Interviewer: This site mixes exposed aromatic and aliphatic side chains with charged residues and loop backbone, so a binder has to cover greasy patches without stranding polar groups. The target is a histidine phosphatase family protein from Terrisporobacter sp., and the binder is an 83-residue minibinder.

Target sequence: MTRLILVRHCTTICNEGGVLSGLTDSKLSEKGKLQANKLTEFLKNEKIDKIYTTPFSRTKETVKNLAKIKNIQIEESDLLNEINFGDFEGLSFKKIEKDYPKEFEKMIKEGFEYKYPNGESLIDTFHRIKNQIDIILEQNKNKSILICSHGGTIRNIISYLLCNDYKYHWNFRVDNGSITEIEVNNNFAVINKMNDTTYFKL

Starting binder: KRRRVILKRRLELNGRPLSLYIYYDSDDDDDDDDDDDYYVLIVEMGGRERVRVLSNSYEFFELRAALLNMAAEFRDEVEEEER

Predicted starting complex, target first:
Amino acid sequence: MTRLILVRHCTTICNEGGVLSGLTDSKLSEKGKLQANKLTEFLKNEKIDKIYTTPFSRTKETVKNLAKIKNIQIEESDLLNEINFGDFEGLSFKKIEKDYPKEFEKMIKEGFEYKYPNGESLIDTFHRIKNQIDIILEQNKNKSILICSHGGTIRNIISYLLCNDYKYHWNFRVDNGSITEIEVNNNFAVINKMNDTTYFKL
Amino acid sequence: KRRRVILKRRLELNGRPLSLYIYYDSDDDDDDDDDDDYYVLIVEMGGRERVRVLSNSYEFFELRAALLNMAAEFRDEVEEEER
């Protein structure tokens, strides 16, 4: 049995609507830093054998103090990143509609299968994350693993482990700083905790 | 609630009018807590509409992808009913 503790990075400074943003490695806001401190206090006495993050500072900052207290070296995986928007990274929705109207129509036609130029589809992203989770589970049997990542990544992990289907991607609420705990045994997954934010809201 | 327009677009797909909307609905109170804020995604086609409410936990780039997937699903549903 492997215990997965899924943490979405805490709140960041850059929280603007209107653009496809992967260009800026946004840091935690003051609210996010407070959340991260409360996260450390909440988890400091939990059994945690390994900590994974993405290469982004916001995921590392979220768990930095926890990793230090537990004397655990953070392992980075870019295979746990959000969807790669490729050539559309940094573009606004309005600009894509104006400058790439054929691609906009194609996005509607192809749905989950639409692949951003030099990027990924939602289906591509699901499979990339599924494959990385399979590796992590195989390498960490009978361990407690913390993964600090992004909203879309955590939704894909849940969709894979519980449903084995990418179509449920939009059905799971995953708030900034939330904790989701899943136990996995021989391809059987149980959610013990879903989108828990009580540790910083009280 | 106060509603801000994030996206409003009208287009034609395969000779069929399609309207896409994203609204952000927020409280006017003074506590600066946005936990009750949410997005409203709307796809309108052939006099019918589909509405999806998403929490403010979604990143903007996810909202666009969610809206487009929603439009694709709704188009398939409408076309199936029309044969």

How do the two meet?

Designer: The structures and binding outcomes here are all computed predictions, not measurements. The binder's helix lies against the target's F93, F104, I108 and W170. The loop before it reaches the target's R8, R155 and R173, while the first strand runs past the target's E97 and K109. Each trial alters the incumbent, the best design so far.

Interviewer: What comes of A72S, in the binder's helix?

Designer: It ranks better and becomes the incumbent. The alanine only grazes the target's I108 and G111. Serine rests against I108 and hydrogen-bonds to the backbone of both, although binder R75 gives up its own bond to I108. A small hydroxyl probably suits this exposed backbone better than a methyl does.

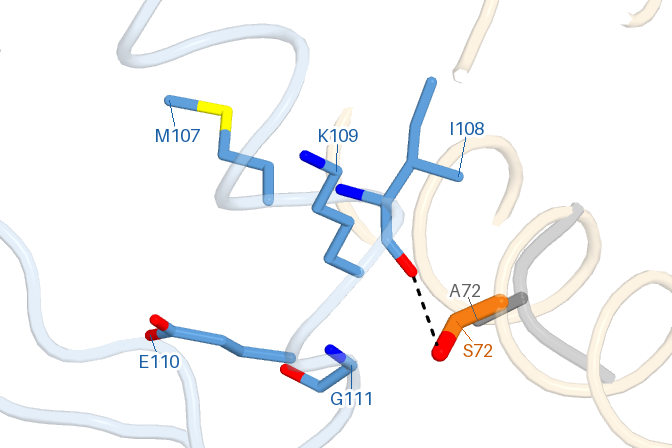
A72S beside target residues M107 to G111, with the old side chain gray, the new one orange and the target blue. The close-ups each come from a single predicted structure, whose polar contacts are dashed; the description keeps to bonds found in a majority of the models.

Interviewer: And R64W, earlier in the helix?

Designer: It ranks far worse. The arginine lies against the target's F93 and I96 and hydrogen-bonds to the backbone of L91. With tryptophan, the model finds no convincing way to dock the binder. A rigid ring may be unable to replace a flexible chain with a polar tip.

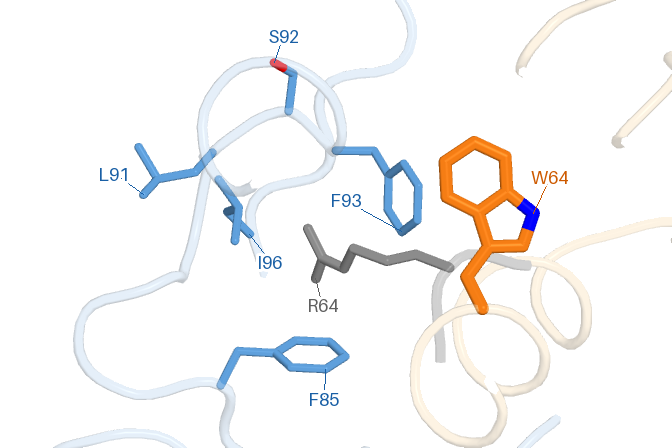
R64W overlaid on the earlier pose, near target F85, L91, F93 and I96.

Interviewer: What about L68F, in the middle of the helix?

Designer: Computed binding is about level, so leucine stays. Both side chains touch the target's F93, F104, M107 and I108. Binder N69 gains a bond to the backbone of target F112, but binder L7, L11 and L18 lose hydrophobic contacts, so gains and losses may cancel.

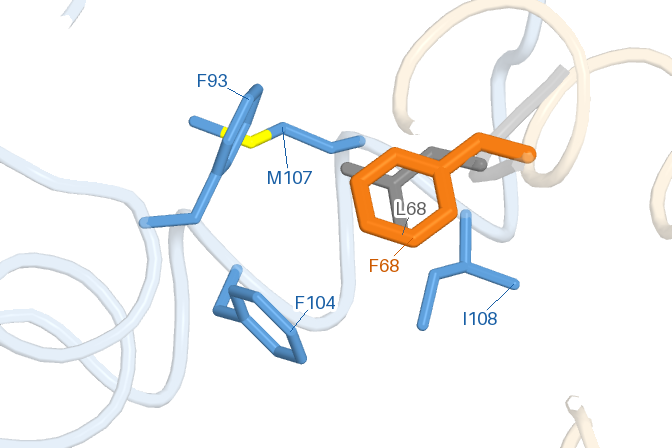
L68F among target F93, F104, M107 and I108.

Interviewer: How does S55T fare, in the loop before the helix?

Designer: The modelled interface deteriorates sharply. Serine sits against the target's R173, and the threonine variant has no reliable placement. The added methyl might crowd the spot or bend the loop differently.

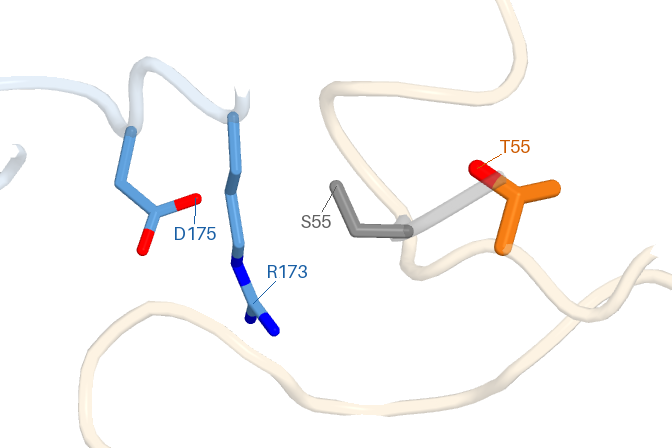
S55T overlaid on the earlier pose, near target R173 and D175.

Interviewer: And N14L, just after the first strand?

Designer: By the model, it is far less likely to bind. Asparagine merely brushes the target's K109, yet with leucine the docking becomes uncertain. So faint a contact doesn't explain that; perhaps the binder's turn needs asparagine for its shape.

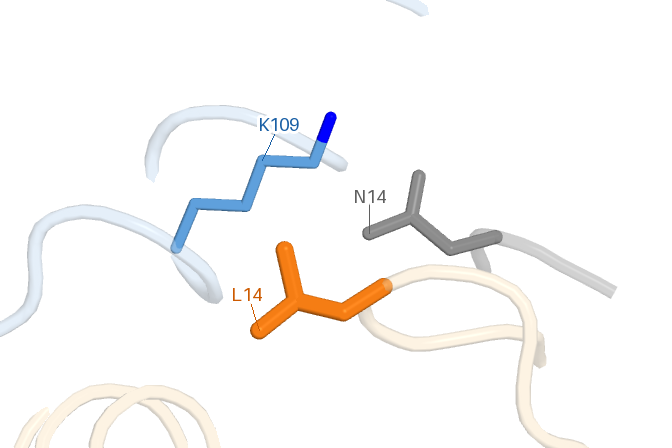
N14L overlaid on the earlier pose, near target K109.

Interviewer: What does D27M do, in the binder's acidic loop?

Designer: It outperforms the incumbent in silico and is carried forward. Neither side chain makes lasting contact with the target. Elsewhere, binder F61 picks up target S21, and binder S57 loses a hydrogen bond to target D175. These shifts offer no clear explanation, and the effect may be indirect.

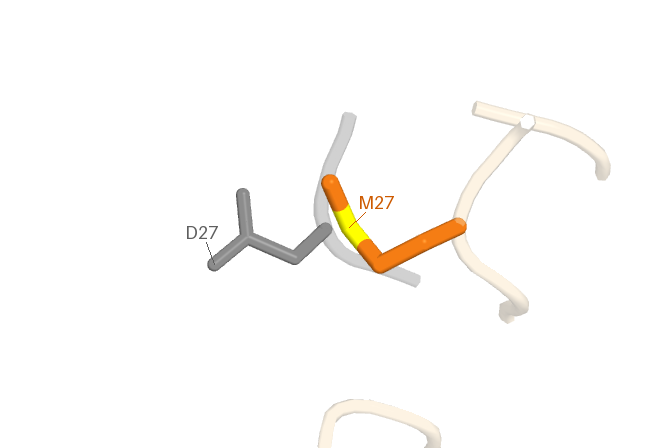
D27M, with no target residue close enough to draw.

Interviewer: With M27 in place, how does L68F go?

Designer: It ranks worse and is dropped. Leucine now touches the target's M107 and I108, and phenylalanine adds F93 and F104. But binder L7 and L11 lose those same aromatics, and binder L13 loses target E105. The ring seems to win its contacts at the strand's expense.

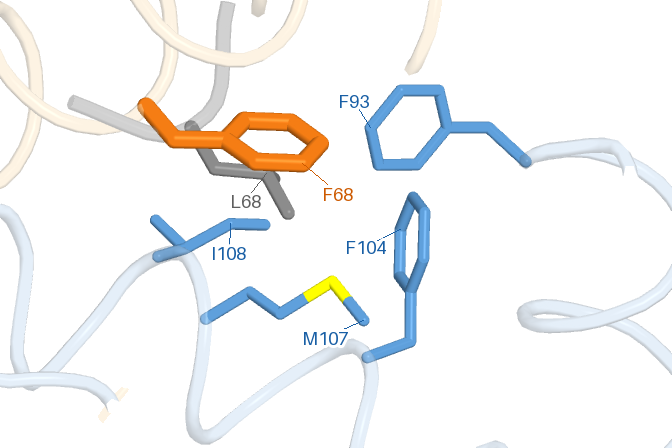
L68F beside target F93, F104, M107 and I108.

Interviewer: What happens with E73R, further along the helix?

Designer: Computed binding goes down steeply. Glutamate has only a glancing contact with the target's F112, and the arginine variant settles into no dependable pose. Repulsion from the nearby target K167 is possible, though the contacts don't establish it.

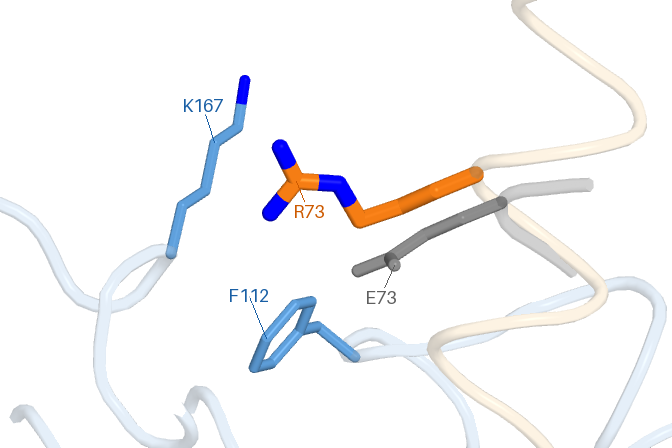
E73R near target F112 and K167.

Interviewer: And A65M together with L68F?

Designer: The modelled interface improves, and both swaps join the incumbent. Alanine touches only the target's W170, whereas methionine also reaches I83, F85 and L122. Binder F68 again covers target F93, F104, M107 and I108, while binder L7 and L11 again lose contacts. Since L68F alone ranks worse on the same background, methionine probably makes the difference by filling a hydrophobic hollow. It is not tested alone, so the two may cooperate.

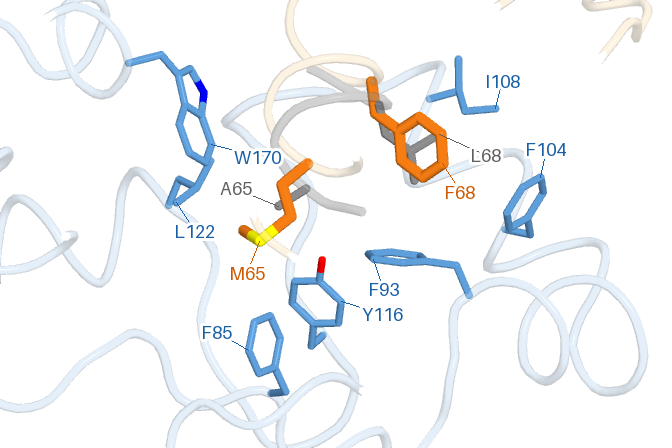
A65M and L68F among target F85, F93, F104, I108, L122 and W170.

Interviewer: How about Y58E, in the loop leading into the helix?

Designer: It underperforms by a wide margin in silico. Tyrosine lies against the target's R155 and W170 and hydrogen-bonds to the backbone of W170 and F172. Glutamate keeps none of this and only skims target T11, N15, G17 and N176. The likely loss is an anchor that provides both a ring and a hydrogen-bond donor.

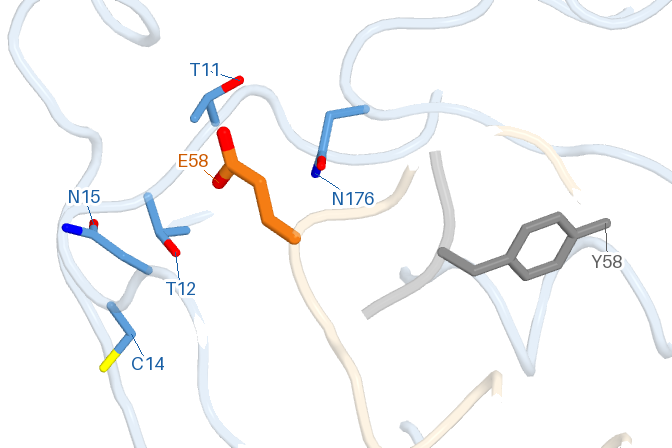
Y58E with the old binder overlaid on the new pose, near target T11, T12, C14, N15 and N176.

Interviewer: What is the result of F68V?

Designer: It ranks worse, so phenylalanine remains. Valine keeps the target's M107 and I108 but falls short of F93 and F104. With binder M65 present, this position appears to need enough reach to span the patch.

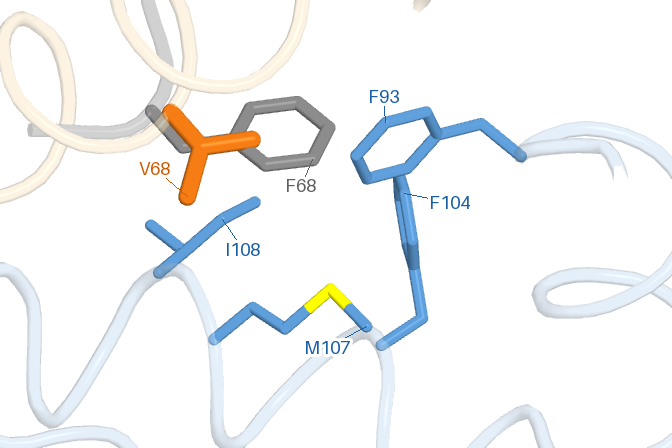
F68V facing target F93, F104, M107 and I108.

Interviewer: And its neighbour, N69T?

Designer: The model rates it more likely to bind, and it becomes the incumbent. Threonine keeps asparagine's contacts with the target's G111 and F112 and adds a hydrogen bond to W170. A hydroxyl paired with a methyl plausibly suits a polar partner in aromatic surroundings.

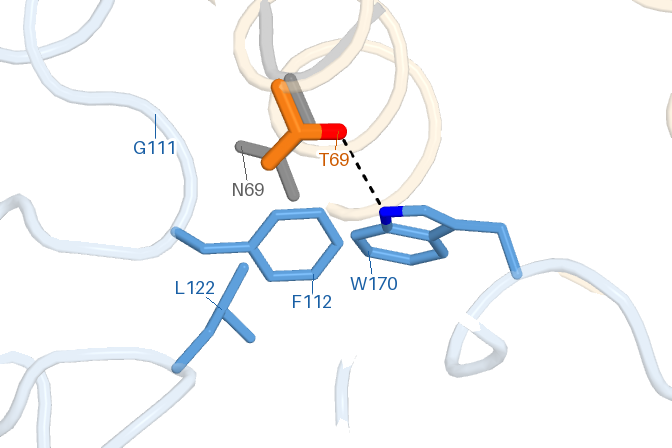
N69T near target G111, F112, L122 and W170.

Interviewer: What does R64W do on this background?

Designer: Again it ranks far worse. Arginine leans on the target's F93, and the tryptophan variant cannot be placed with confidence. Arginine has no bond to target L91 here, so bulk or lost charge is a likelier common cause than that bond.

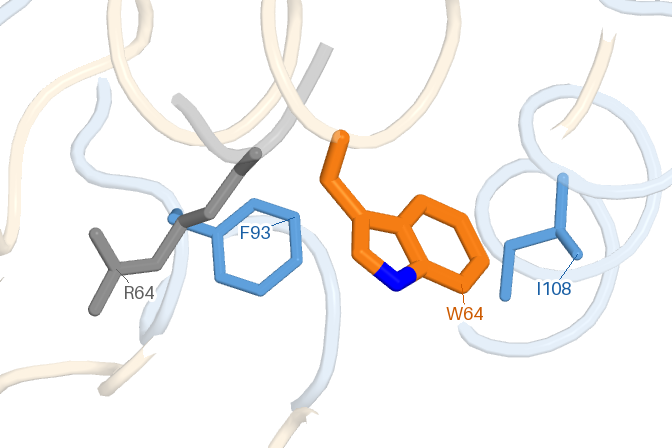
R64W near target F93 and I108.

Interviewer: What about L13V in the first strand, with D35E in the acidic loop?

Designer: The pair ranks about the same and is not kept. Valine preserves leucine's contacts with the target's E105, I108 and K109. Glutamate gives up aspartate's salt bridge to target K201 and just grazes R173, while binder N14 gains a backbone bond to target E105. The swaps could each be harmless or could offset one another.

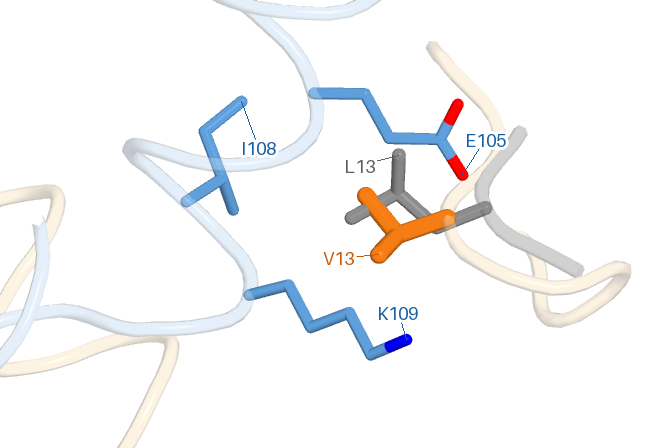
L13V beside target E105, I108 and K109.

Interviewer: And L11H, on that same strand?

Designer: The modelled interface deteriorates badly. Leucine rests on the target's I108, and histidine leaves no trustworthy pose. A polar ring presumably fits poorly at this greasy edge, or disturbs the binder's own packing.

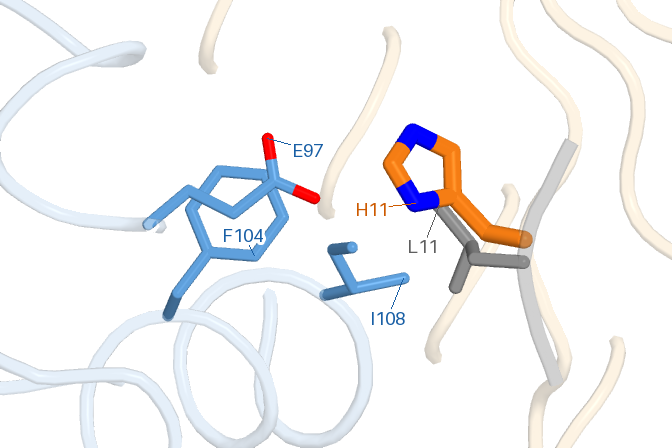
L11H overlaid on the earlier pose, near target E97, F104 and I108.

Interviewer: How does L18V do, on the second strand?

Designer: Computed binding hardly moves, and the incumbent stands. Leucine's light touch on the target's I108 disappears, as does binder F60's contact with target G17. Neither seems to carry much weight.

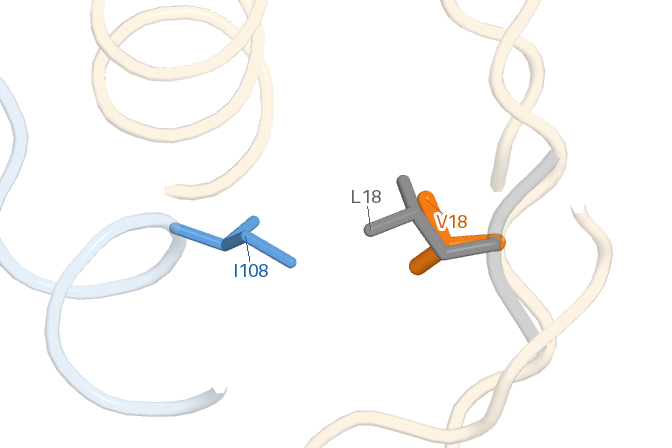
L18V near target I108.

Interviewer: And R52S, on the fourth strand?

Designer: It underperforms in silico and is discarded. Arginine is only marginally in reach of the target's W170, and serine makes no stable contact. Binder N56 also loses its hydrogen bond to target R173, so the arginine may help position that loop.

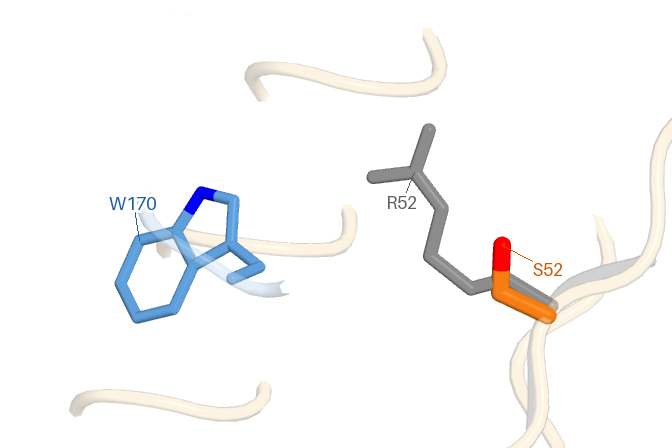
R52S near target W170.

Interviewer: Which design comes out best overall?

Designer: The one carrying D27M, A65M, L68F, N69T and A72S. It ranks far better than the start, and its interface is predicted with confidence.

Final binder: KRRRVILKRRLELNGRPLSLYIYYDSMDDDDDDDDDDYYVLIVEMGGRERVRVLSNSYEFFELRMALFTMASEFRDEVEEEER

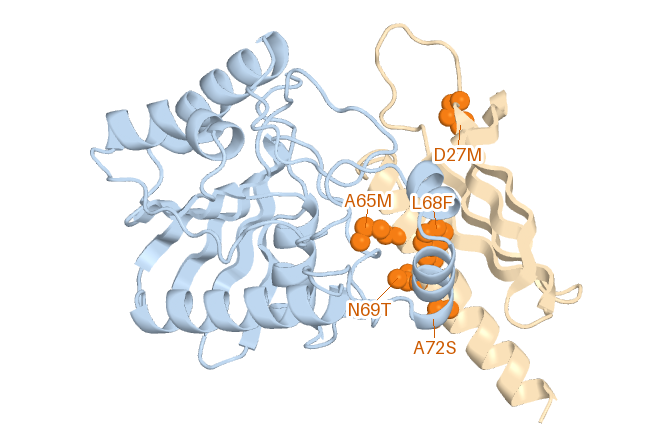
The whole final complex, with the target pale blue, the binder pale orange and the side chains that differ from the start as orange spheres.

Interviewer: So what does this target want from a binder?

Designer: The predictions favor a helix that fills the hydrophobic surface. That means a long, flexible methionine at binder position 65, reaching the target's I83, F85 and L122. Alongside it goes phenylalanine at 68, spanning target F93 to I108, though that ring brings no gain without the methionine. Small hydroxyl side chains suit the edges, with binder T69 bonding to target W170 and binder S72 to the target backbone around K109.

They also favor keeping the binder's Y58 against target R155 and W170, its S55 by target R173, its R64 on target F93 and its L11 on target I108. Binder R9, E59 and E62 form salt bridges to target E97, R8 and R155 respectively, but no trial tests them.

The swaps to avoid, by the model, are tryptophan at 64, threonine at 55, glutamate at 58, histidine at 11 and valine at 68. Sparse contact is no guarantee that a position is free, either: replacing binder N14, R52 or E73 lowers predicted binding, while M27 raises it with no steady contact at all.